Mutating an antibody Fv against the ribosomal silencing factor RsfS

The target is RsfS from Gammaproteobacteria, a protein that binds the large ribosomal subunit and keeps it from joining the small one. The site takes in an exposed loop with a proline and a methionine, nearby acidic residues, and a hydrophobic surface formed by strands and a helix.

Target sequence: MQGTQLVEFITEQLEDMKAKDIVVLDVAKLSPMADKIIVCTGTSSRHCRAVANSLLVEAKKAQMPPLGIEGLKEGGWVLLDMNEIIVHVMDQEHRDLFRLEQLWGGDSKHLNN

Starting Fv: VH: EVQLVQSGGGLVKPGGSLRLSCAASGITFNNSPLSWVRQAPGKGLEWVSVIYRRGNTYYADSVKGRFTISRDNSKNTLYLQMNSLRAEDTAVYYCARLYTIIALPYDGDYWGQGTLVTVSS VL: DIQMTQSPSSLSASVGDRVTITCRASQSIFFLLNWYQQKPGKAPKLLIYAARNLESGVPSRFSGSGSETEFTLTISSLHPDDFATYYCQQGFDSSPYTFGQGTKVEIK

Structure prediction before any mutation:
Amino acid sequence: MQGTQLVEFITEQLEDMKAKDIVVLDVAKLSPMADKIIVCTGTSSRHCRAVANSLLVEAKKAQMPPLGIEGLKEGGWVLLDMNEIIVHVMDQEHRDLFRLEQLWGGDSKHLNN
Amino acid sequence: EVQLVQSGGGLVKPGGSLRLSCAASGITFNNSPLSWVRQAPGKGLEWVSVIYRRGNTYYADSVKGRFTISRDNSKNTLYLQMNSLRAEDTAVYYCARLYTIIALPYDGDYWGQGTLVTVSS
Amino acid sequence: DIQMTQSPSSLSASVGDRVTITCRASQSIFFLLNWYQQKPGKAPKLLIYAARNLESGVPSRFSGSGSETEFTLTISSLHPDDFATYYCQQGFDSSPYTFGQGTKVEIK
Repeated sequence: MQGTQLVEFITEQLEDMKAKDIVVLDVAKLSPMADKIIVCTGTSSRHCRAVANSLLVEAKKAQMPPLGIEGLKEGGWVLLDMNEIIVHVMDQEHRDLFRLEQLWGGDSKHLNN
Repeated sequence: EVQLVQSGGGLVKPGGSLRLSCAASGITFNNSPLSWVRQAPGKGLEWVSVIYRRGNTYYADSVKGRFTISRDNSKNTLYLQMNSLRAEDTAVYYCARLYTIIALPYDGDYWGQGTLVTVSS
Repeated sequence: DIQMTQSPSSLSASVGDRVTITCRASQSIFFLLNWYQQKPGKAPKLLIYAARNLESGVPSRFSGSGSETEFTLTISSLHPDDFATYYCQQGFDSSPYTFGQGTKVEIK
């Protein structure tokens, strides 16, 4: 499962778990790490862990286990490496502090203008 | 605990070859972009090469065509194969995990201890 | 290539002094600027990532500011451990990382 299908799969799992403010950012021209970043917000550390665990379980069932997971124990900011897509599950505090959308802002002109 | 342990330096004649190794522990090696950074005696830092988790590699212009970065995930080890060495390649070589913008804050900053490479006739 | 220029190349200061180091990029790098400290014989150590974010374990007397083309590292009150060389570094993931030439902070 790749590209748009993978985006839809991930966002569906995030929506099913009631993650808020789901944003998909295209970073393919900006980083060789990934094609897209998906950012979402949980209402608490417990909710962020639950969202991340659900995505982990469903990705394993789909035979696409994440390449890595960081921050699951603490829960306030969980990163799931889905190969071409990196998923960030953040509580509101971390979402506001790092402002990842501002980095790429959808229509950002930030590289090589 | 993250550790980057380097080996493989030494003295080599111009035109010679050398392979540097960097063994990683305490990180998810497959997921980390890993770099080589060098420092000539009395000079500043110079980025040399990076390998990303998806296998993409990039090189400084000064080493393109002569140096090859690679990794062996089964050994958690990063390599720099240096061919056609020149006197100006003399430096302390560091392996490092540098920040990427899209994986903040979990990239972290980790450096090996440095390995001296001397290219001299 | 994006060129990174640090100012000054060196400075002398006393314990307790406020120290300011400037880094300028030849084109906009947004906030993709890191600051490193290096002591003789040691590997560099990250202080500040993404212009203003303090790395874990770094004392709060260090701070970073700036965006686009001009960035500043500030040490609010110099400690004996702070005598070192400081490097700025830009890193677009798809471009070669580039370091500034360094700023040596020496005891007065």

Residues marked VH or VL belong to the antibody, and unmarked residues to the target. Numbering runs sequentially along each chain, not by an antibody scheme. All structures and binding effects here are computed rather than measured.

In the starting model, CDR-H2 meets the P32–M33 loop and the acids D35 and D81, while CDR-H3 lies against W77, I86, L103 and W104. Each step mutates the baseline, the best design so far, which at first is the starting Fv.

Step 1 tests VH R53→N/I101→F/Y106→D, predicted to be affinity-reducing. In the baseline, VH R53 forms a salt bridge with D81 and hydrogen bonds to the backbone of M33 and N83. VH I101 touches L103 and W104, and VH Y106 rests on E70 and G71. The variant cannot be placed reliably. Shortening the arginine, enlarging the isoleucine or putting an acid beside E70 could each be responsible.

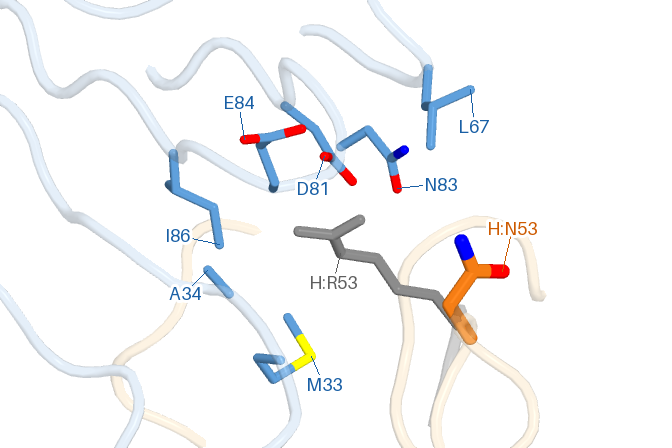
VH R53→N near M33, D81 and N83, laid onto the baseline pose, with the old side chain gray, the new one orange and target residues blue. Throughout, dashed lines are the polar contacts of just the one model drawn; a bond that most other predictions lack is treated as absent in the text.

Step 2 makes VH R53→V/T100→A, and the complex is predicted to be less tight than the baseline. No dependable pose emerges. Valine lacks the reach and charge to pair with D81, and alanine offers M33 less surface than VH T100 does, so either loss may matter.

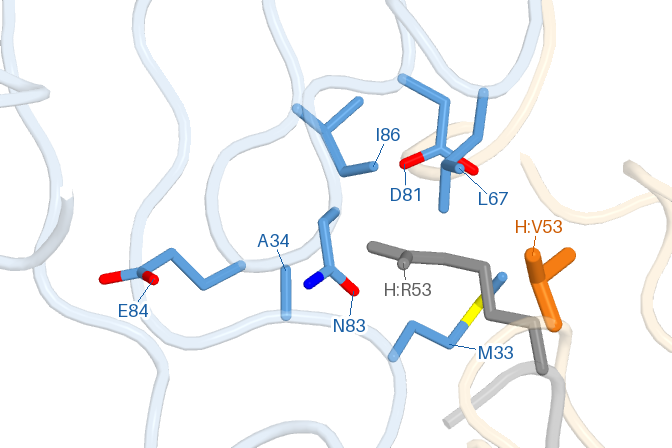
VH R53→V with M33, D81, N83 and E84.

In step 3, VH Y58→T/VL Y49→H shows essentially unchanged predicted binding. The VH Y58 ring lies against P32, and threonine gives up that contact, which appears dispensable. VL 49, in the framework, makes no lasting contact as either residue.

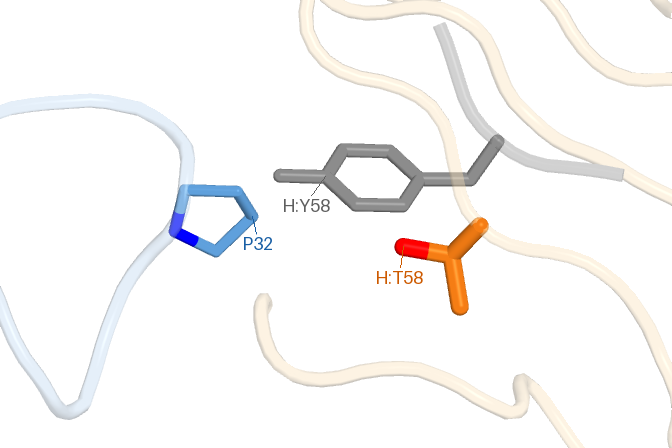
VH Y58→T beside P32.

In step 4, VH L104→F/VL Y49→R looks neither better nor worse than the baseline in the model. VH L104 sits against W77, whereas phenylalanine only grazes L79. VH I101 now reaches W77 and VH Y106 leaves E70, suggesting that CDR-H3 can rearrange at little net cost. VL 49 still has no stable partner.

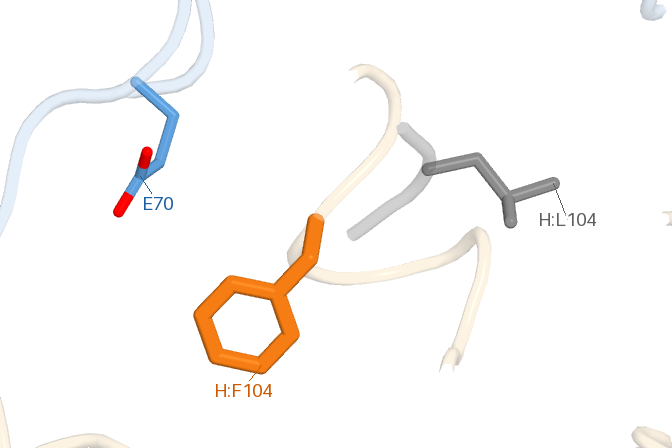
VH L104→F and E70, with the baseline antibody laid onto the variant's pose.

Step 5, VL Q27→T/S94→W, is classed as affinity-neutral by prediction. VL S94 only brushes L30 and P32, but tryptophan covers L30, S31 and P32 and hydrogen bonds to the L30 backbone. VL A50 also gains F98, while VH R53 loses its packing against D81. VL 27 stays out of contact. The added contacts bring no clear net gain.

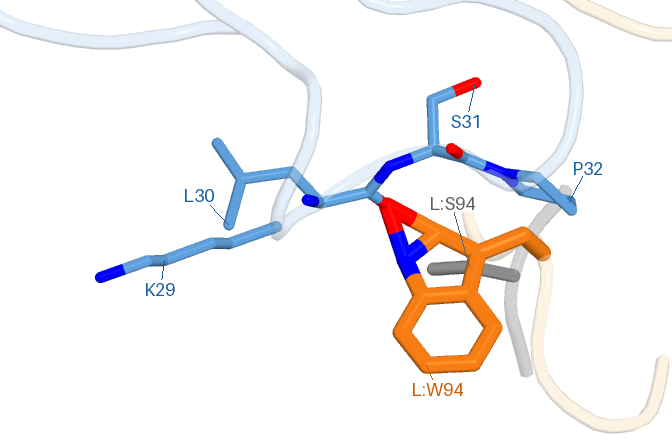
VL S94→W beside K29, L30, S31 and P32, with the baseline antibody laid onto the variant's pose.

With VH I101→V/VL D93→N in step 6, the modelled complex is about as tight as the baseline. The shorter valine keeps L103 but loses W104. VL D93 hydrogen bonds to S31 and lies against S31 and P32, whereas asparagine only skims L30 and P32. Neither lost interaction seems essential.

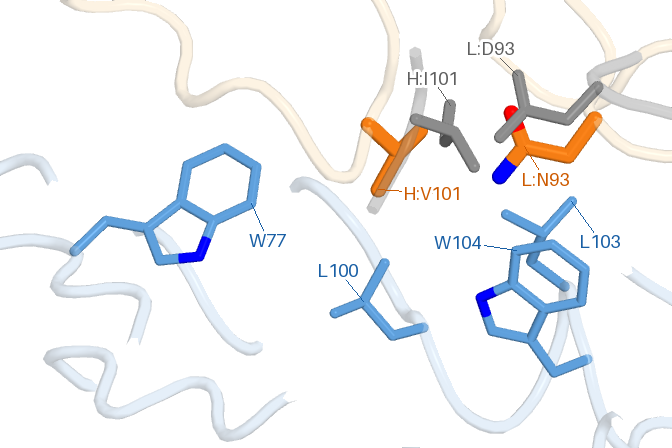
VH I101→V/VL D93→N with W77, L100, L103 and W104, the baseline antibody laid onto the variant's pose.

In step 7, VH Y52→K/R53→S shows poorer predicted binding, and its pose is uncertain. A flexible, charged lysine replaces the ring that covers P32 and M33, and serine is too short to reproduce the arginine's bonds. Disturbing both neighbors probably loosens the hold of CDR-H2 on this loop.

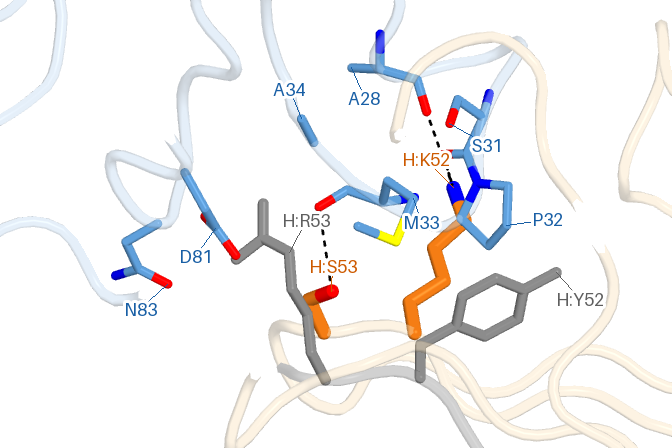
VH Y52→K/R53→S with P32, M33, D81 and N83.

In step 8, VH P33→G/N56→S/I102→L looks comparable to the baseline in the model. Glycine loses M33, and serine retains only a glancing contact with P32. VH I102 nestles among M33, I37, I86 and W104, with a backbone hydrogen bond to H88. Leucine keeps just I37 and W104, while VL A50 picks up F98. A similarly sized hydrophobic side chain apparently suffices at VH 102.

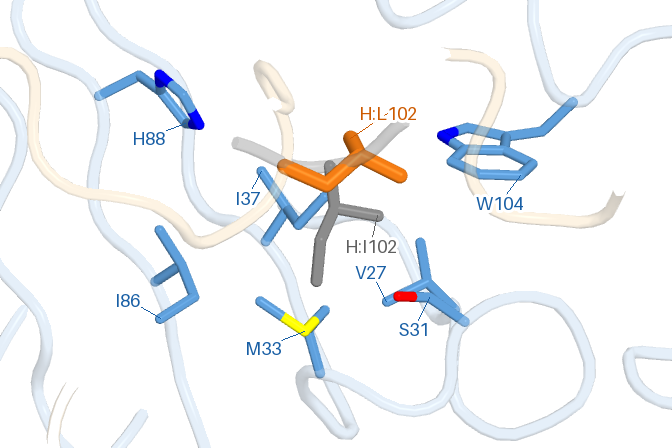
VH I102→L among M33, I37, I86, H88 and W104.

Step 9, VH R53→P/VL F92→V/S94→D, is predicted to be affinity-reducing and yields no trustworthy pose. Proline removes the arginine's polar bonds and may distort CDR-H2. VL F92 has no consistent contact to lose, but aspartate at VL 94 would put a charge near the nonpolar L30 and P32. These effects cannot be separated.

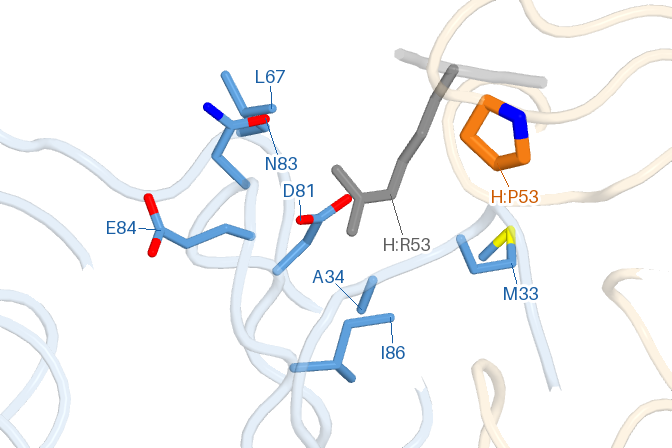
VH R53→P with M33, D81, N83 and E84.

Step 10 makes VL F92→L/S94→A, and the complex is expected to be about as tight as the baseline. VL 92 remains without a partner, and alanine, much like serine, only brushes P32. With so little altered at the interface, a neutral result is reasonable.

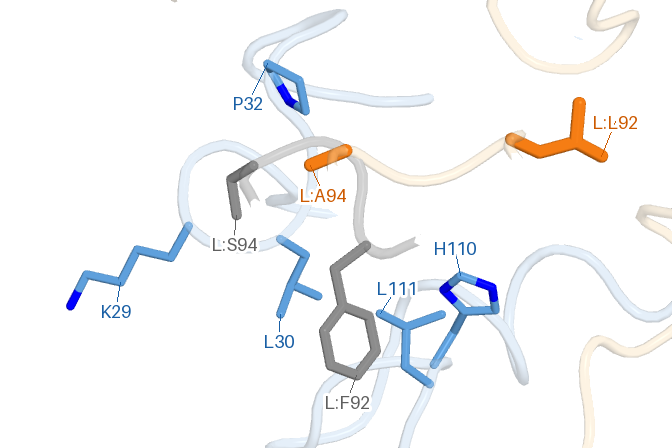
VL F92→L/S94→A with L30, P32, H110 and L111.

In step 11, VH R54→S/I101→F/VL S28→N shows poorer predicted binding and no reliable placement. Serine cannot keep the salt bridge from VH R54 to D35, and phenylalanine may crowd L103 and W104. VL S28 has no contact in the baseline. VH I101→F also occurs in step 1, but never alone, so it is only a suspect.

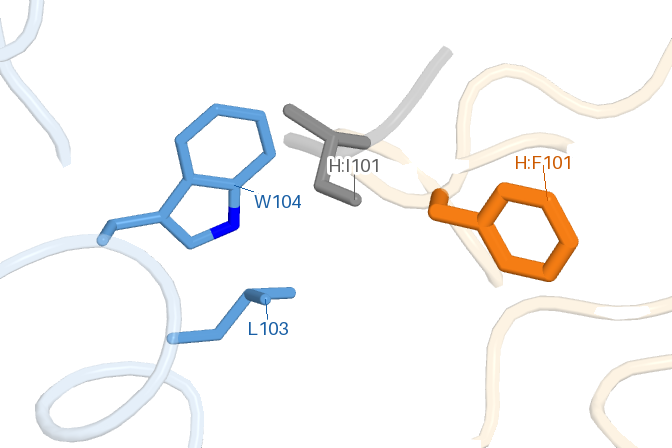
VH I101→F beside L103 and W104.

In step 12, VH R53→H/L104→W looks neither stronger nor weaker than the baseline by prediction. Histidine stays against M33 but loses the D81 salt bridge and the hydrogen bonds. Tryptophan leaves W77 and only grazes L79. The salt bridge is therefore not indispensable, at least in this pairing. Perhaps histidine preserves packing that the smaller replacements at VH 53 cannot.

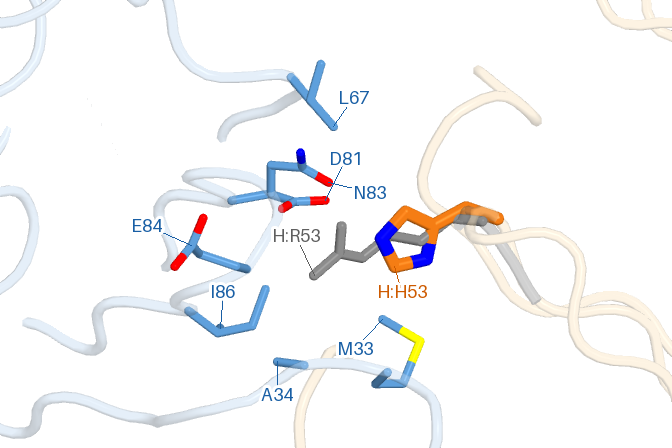
VH R53→H with M33, D81, N83 and E84.

Step 13, VH Y52→S/VL S94→L, is predicted to be affinity-enhancing and becomes the baseline. Leucine spreads across K29, L30, S31 and P32, which VL S94 hardly reaches. Serine at VH 52 keeps P32 but loses M33. The pose shifts, bringing VH P33 and VH V50 onto P32 and giving VH R53 a backbone hydrogen bond to it. Packing is lost between VH R53 and D81, VH Y58 and P32, and VH I101 and W104. Closer enclosure of P32 may explain the gain, to which either mutation could contribute.

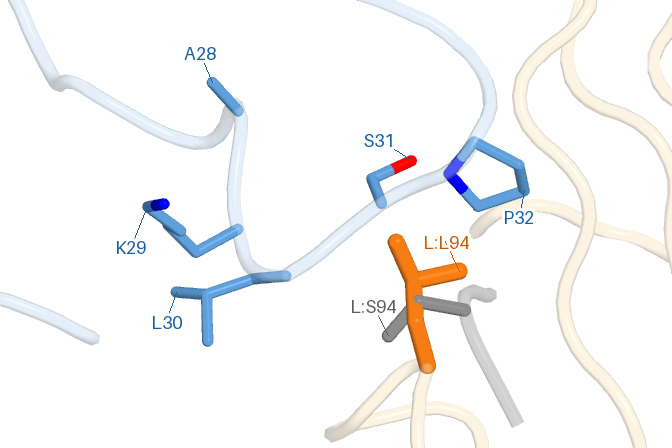
VL S94→L beside K29, L30, S31 and P32.

With VH T100→F/I102→G in step 14, the complex is predicted to be far less tight than the new baseline, and no convincing pose is found. VH T100 touches P32 and M33, and VH I102 fills the space among V27, S31, M33, I37 and W104. Glycine would empty that space and make CDR-H3 more flexible, while phenylalanine adds bulk nearby.

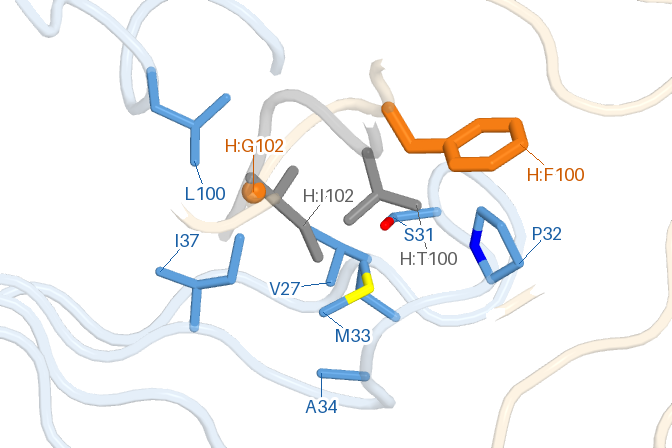
VH T100→F/I102→G with V27, S31, P32, M33 and I37.

In step 15, VH S52→Y/T100→F/VL N53→M shows better predicted binding and becomes the baseline. The restored tyrosine covers both P32 and M33 again, while VH F100 gives up the threonine's contacts with them. VL 53 still meets F98, now with a nonpolar side chain suited to an aromatic ring. The pose shifts again, undoing the P32 contacts gained by VH P33, VH V50 and VH R53. VH R54 gains A34, VL R52 gains L97 and VL F92 gains L103. No one mutation can be credited, but the tolerance of VH F100 points to the glycine as the likelier problem in step 14.

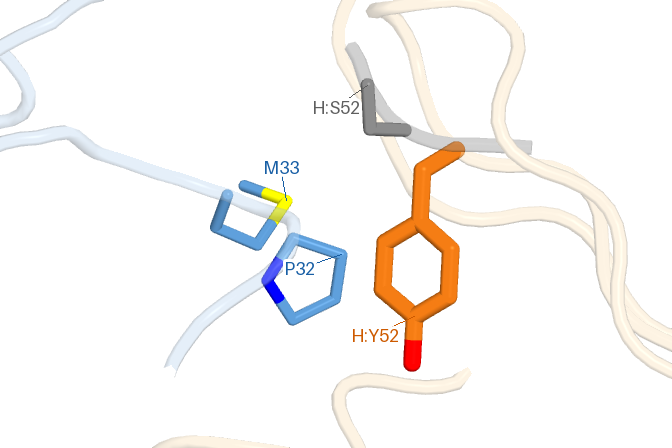
VH S52→Y beside P32 and M33.

In step 16, VH Y99→R/VL P96→G looks like a better binder in the model and becomes the baseline. Neither position holds a contact before or after, so direct interactions do not explain the result. Elsewhere, VH R54 gains M33, VH Y58 reaches L111 and VL D93 hydrogen bonds to N112. The mutations may act indirectly through the shapes of CDR-H3 and CDR-L3.

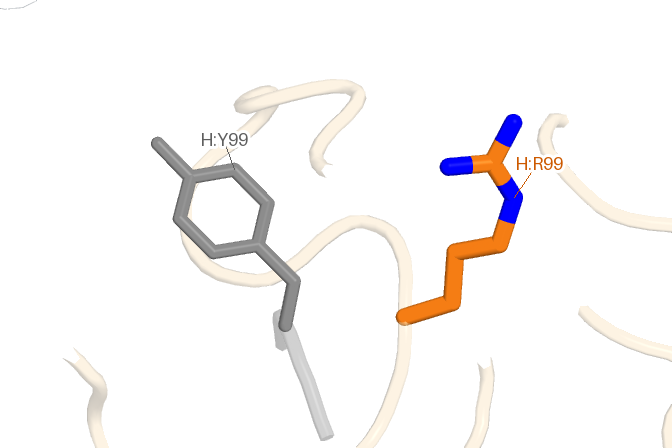
VH Y99→R, with the baseline antibody laid onto the variant's pose and no target residue near enough to draw.

This design is the best overall, carrying VH Y99→R/T100→F/VL N53→M/S94→L/P96→G. It is predicted to bind far better than the starting Fv, although confidence in its modelled interface is only moderate.

Final Fv: VH: EVQLVQSGGGLVKPGGSLRLSCAASGITFNNSPLSWVRQAPGKGLEWVSVIYRRGNTYYADSVKGRFTISRDNSKNTLYLQMNSLRAEDTAVYYCARLRFIIALPYDGDYWGQGTLVTVSS VL: DIQMTQSPSSLSASVGDRVTITCRASQSIFFLLNWYQQKPGKAPKLLIYAARMLESGVPSRFSGSGSETEFTLTISSLHPDDFATYYCQQGFDLSGYTFGQGTKVEIK

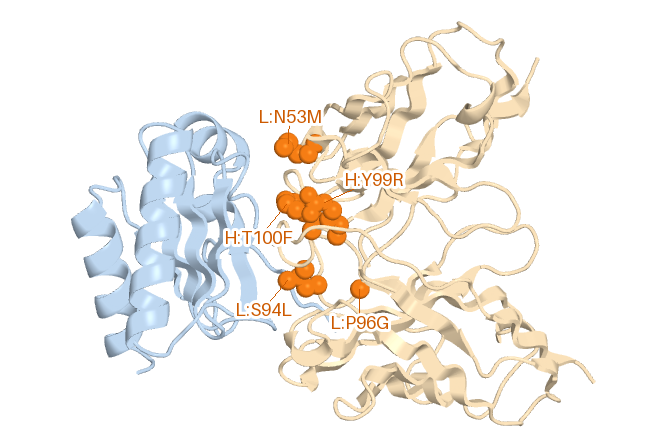
The final complex, with the target pale blue, the antibody pale orange and side chains that differ from the start as orange spheres.

The predictions favor a binder that covers P32 and M33 while engaging the adjacent acids. In the final model, VH Y52 supplies the ring over that loop, and VH R53 and VH R54 pair with D81 and D35. A hydrophobic residue such as isoleucine or leucine at VH 102 meets W104. Nonpolar light-chain residues, including VL F30, VL F31, VL M53 and VL F92, cover the helical patch around F98 and L103. VL L94 touches both P32 and H110, and its CDR-L3 neighbors hydrogen bond to the target's C-terminal tail.

The predictions argue against small residues or proline at VH 53, glycine at VH 102 and, more tentatively, phenylalanine at VH 101 or serine at VH 54, though each appears only alongside other mutations. Further negative charge near E70, already close to VH D107, is also likely to be unfavorable.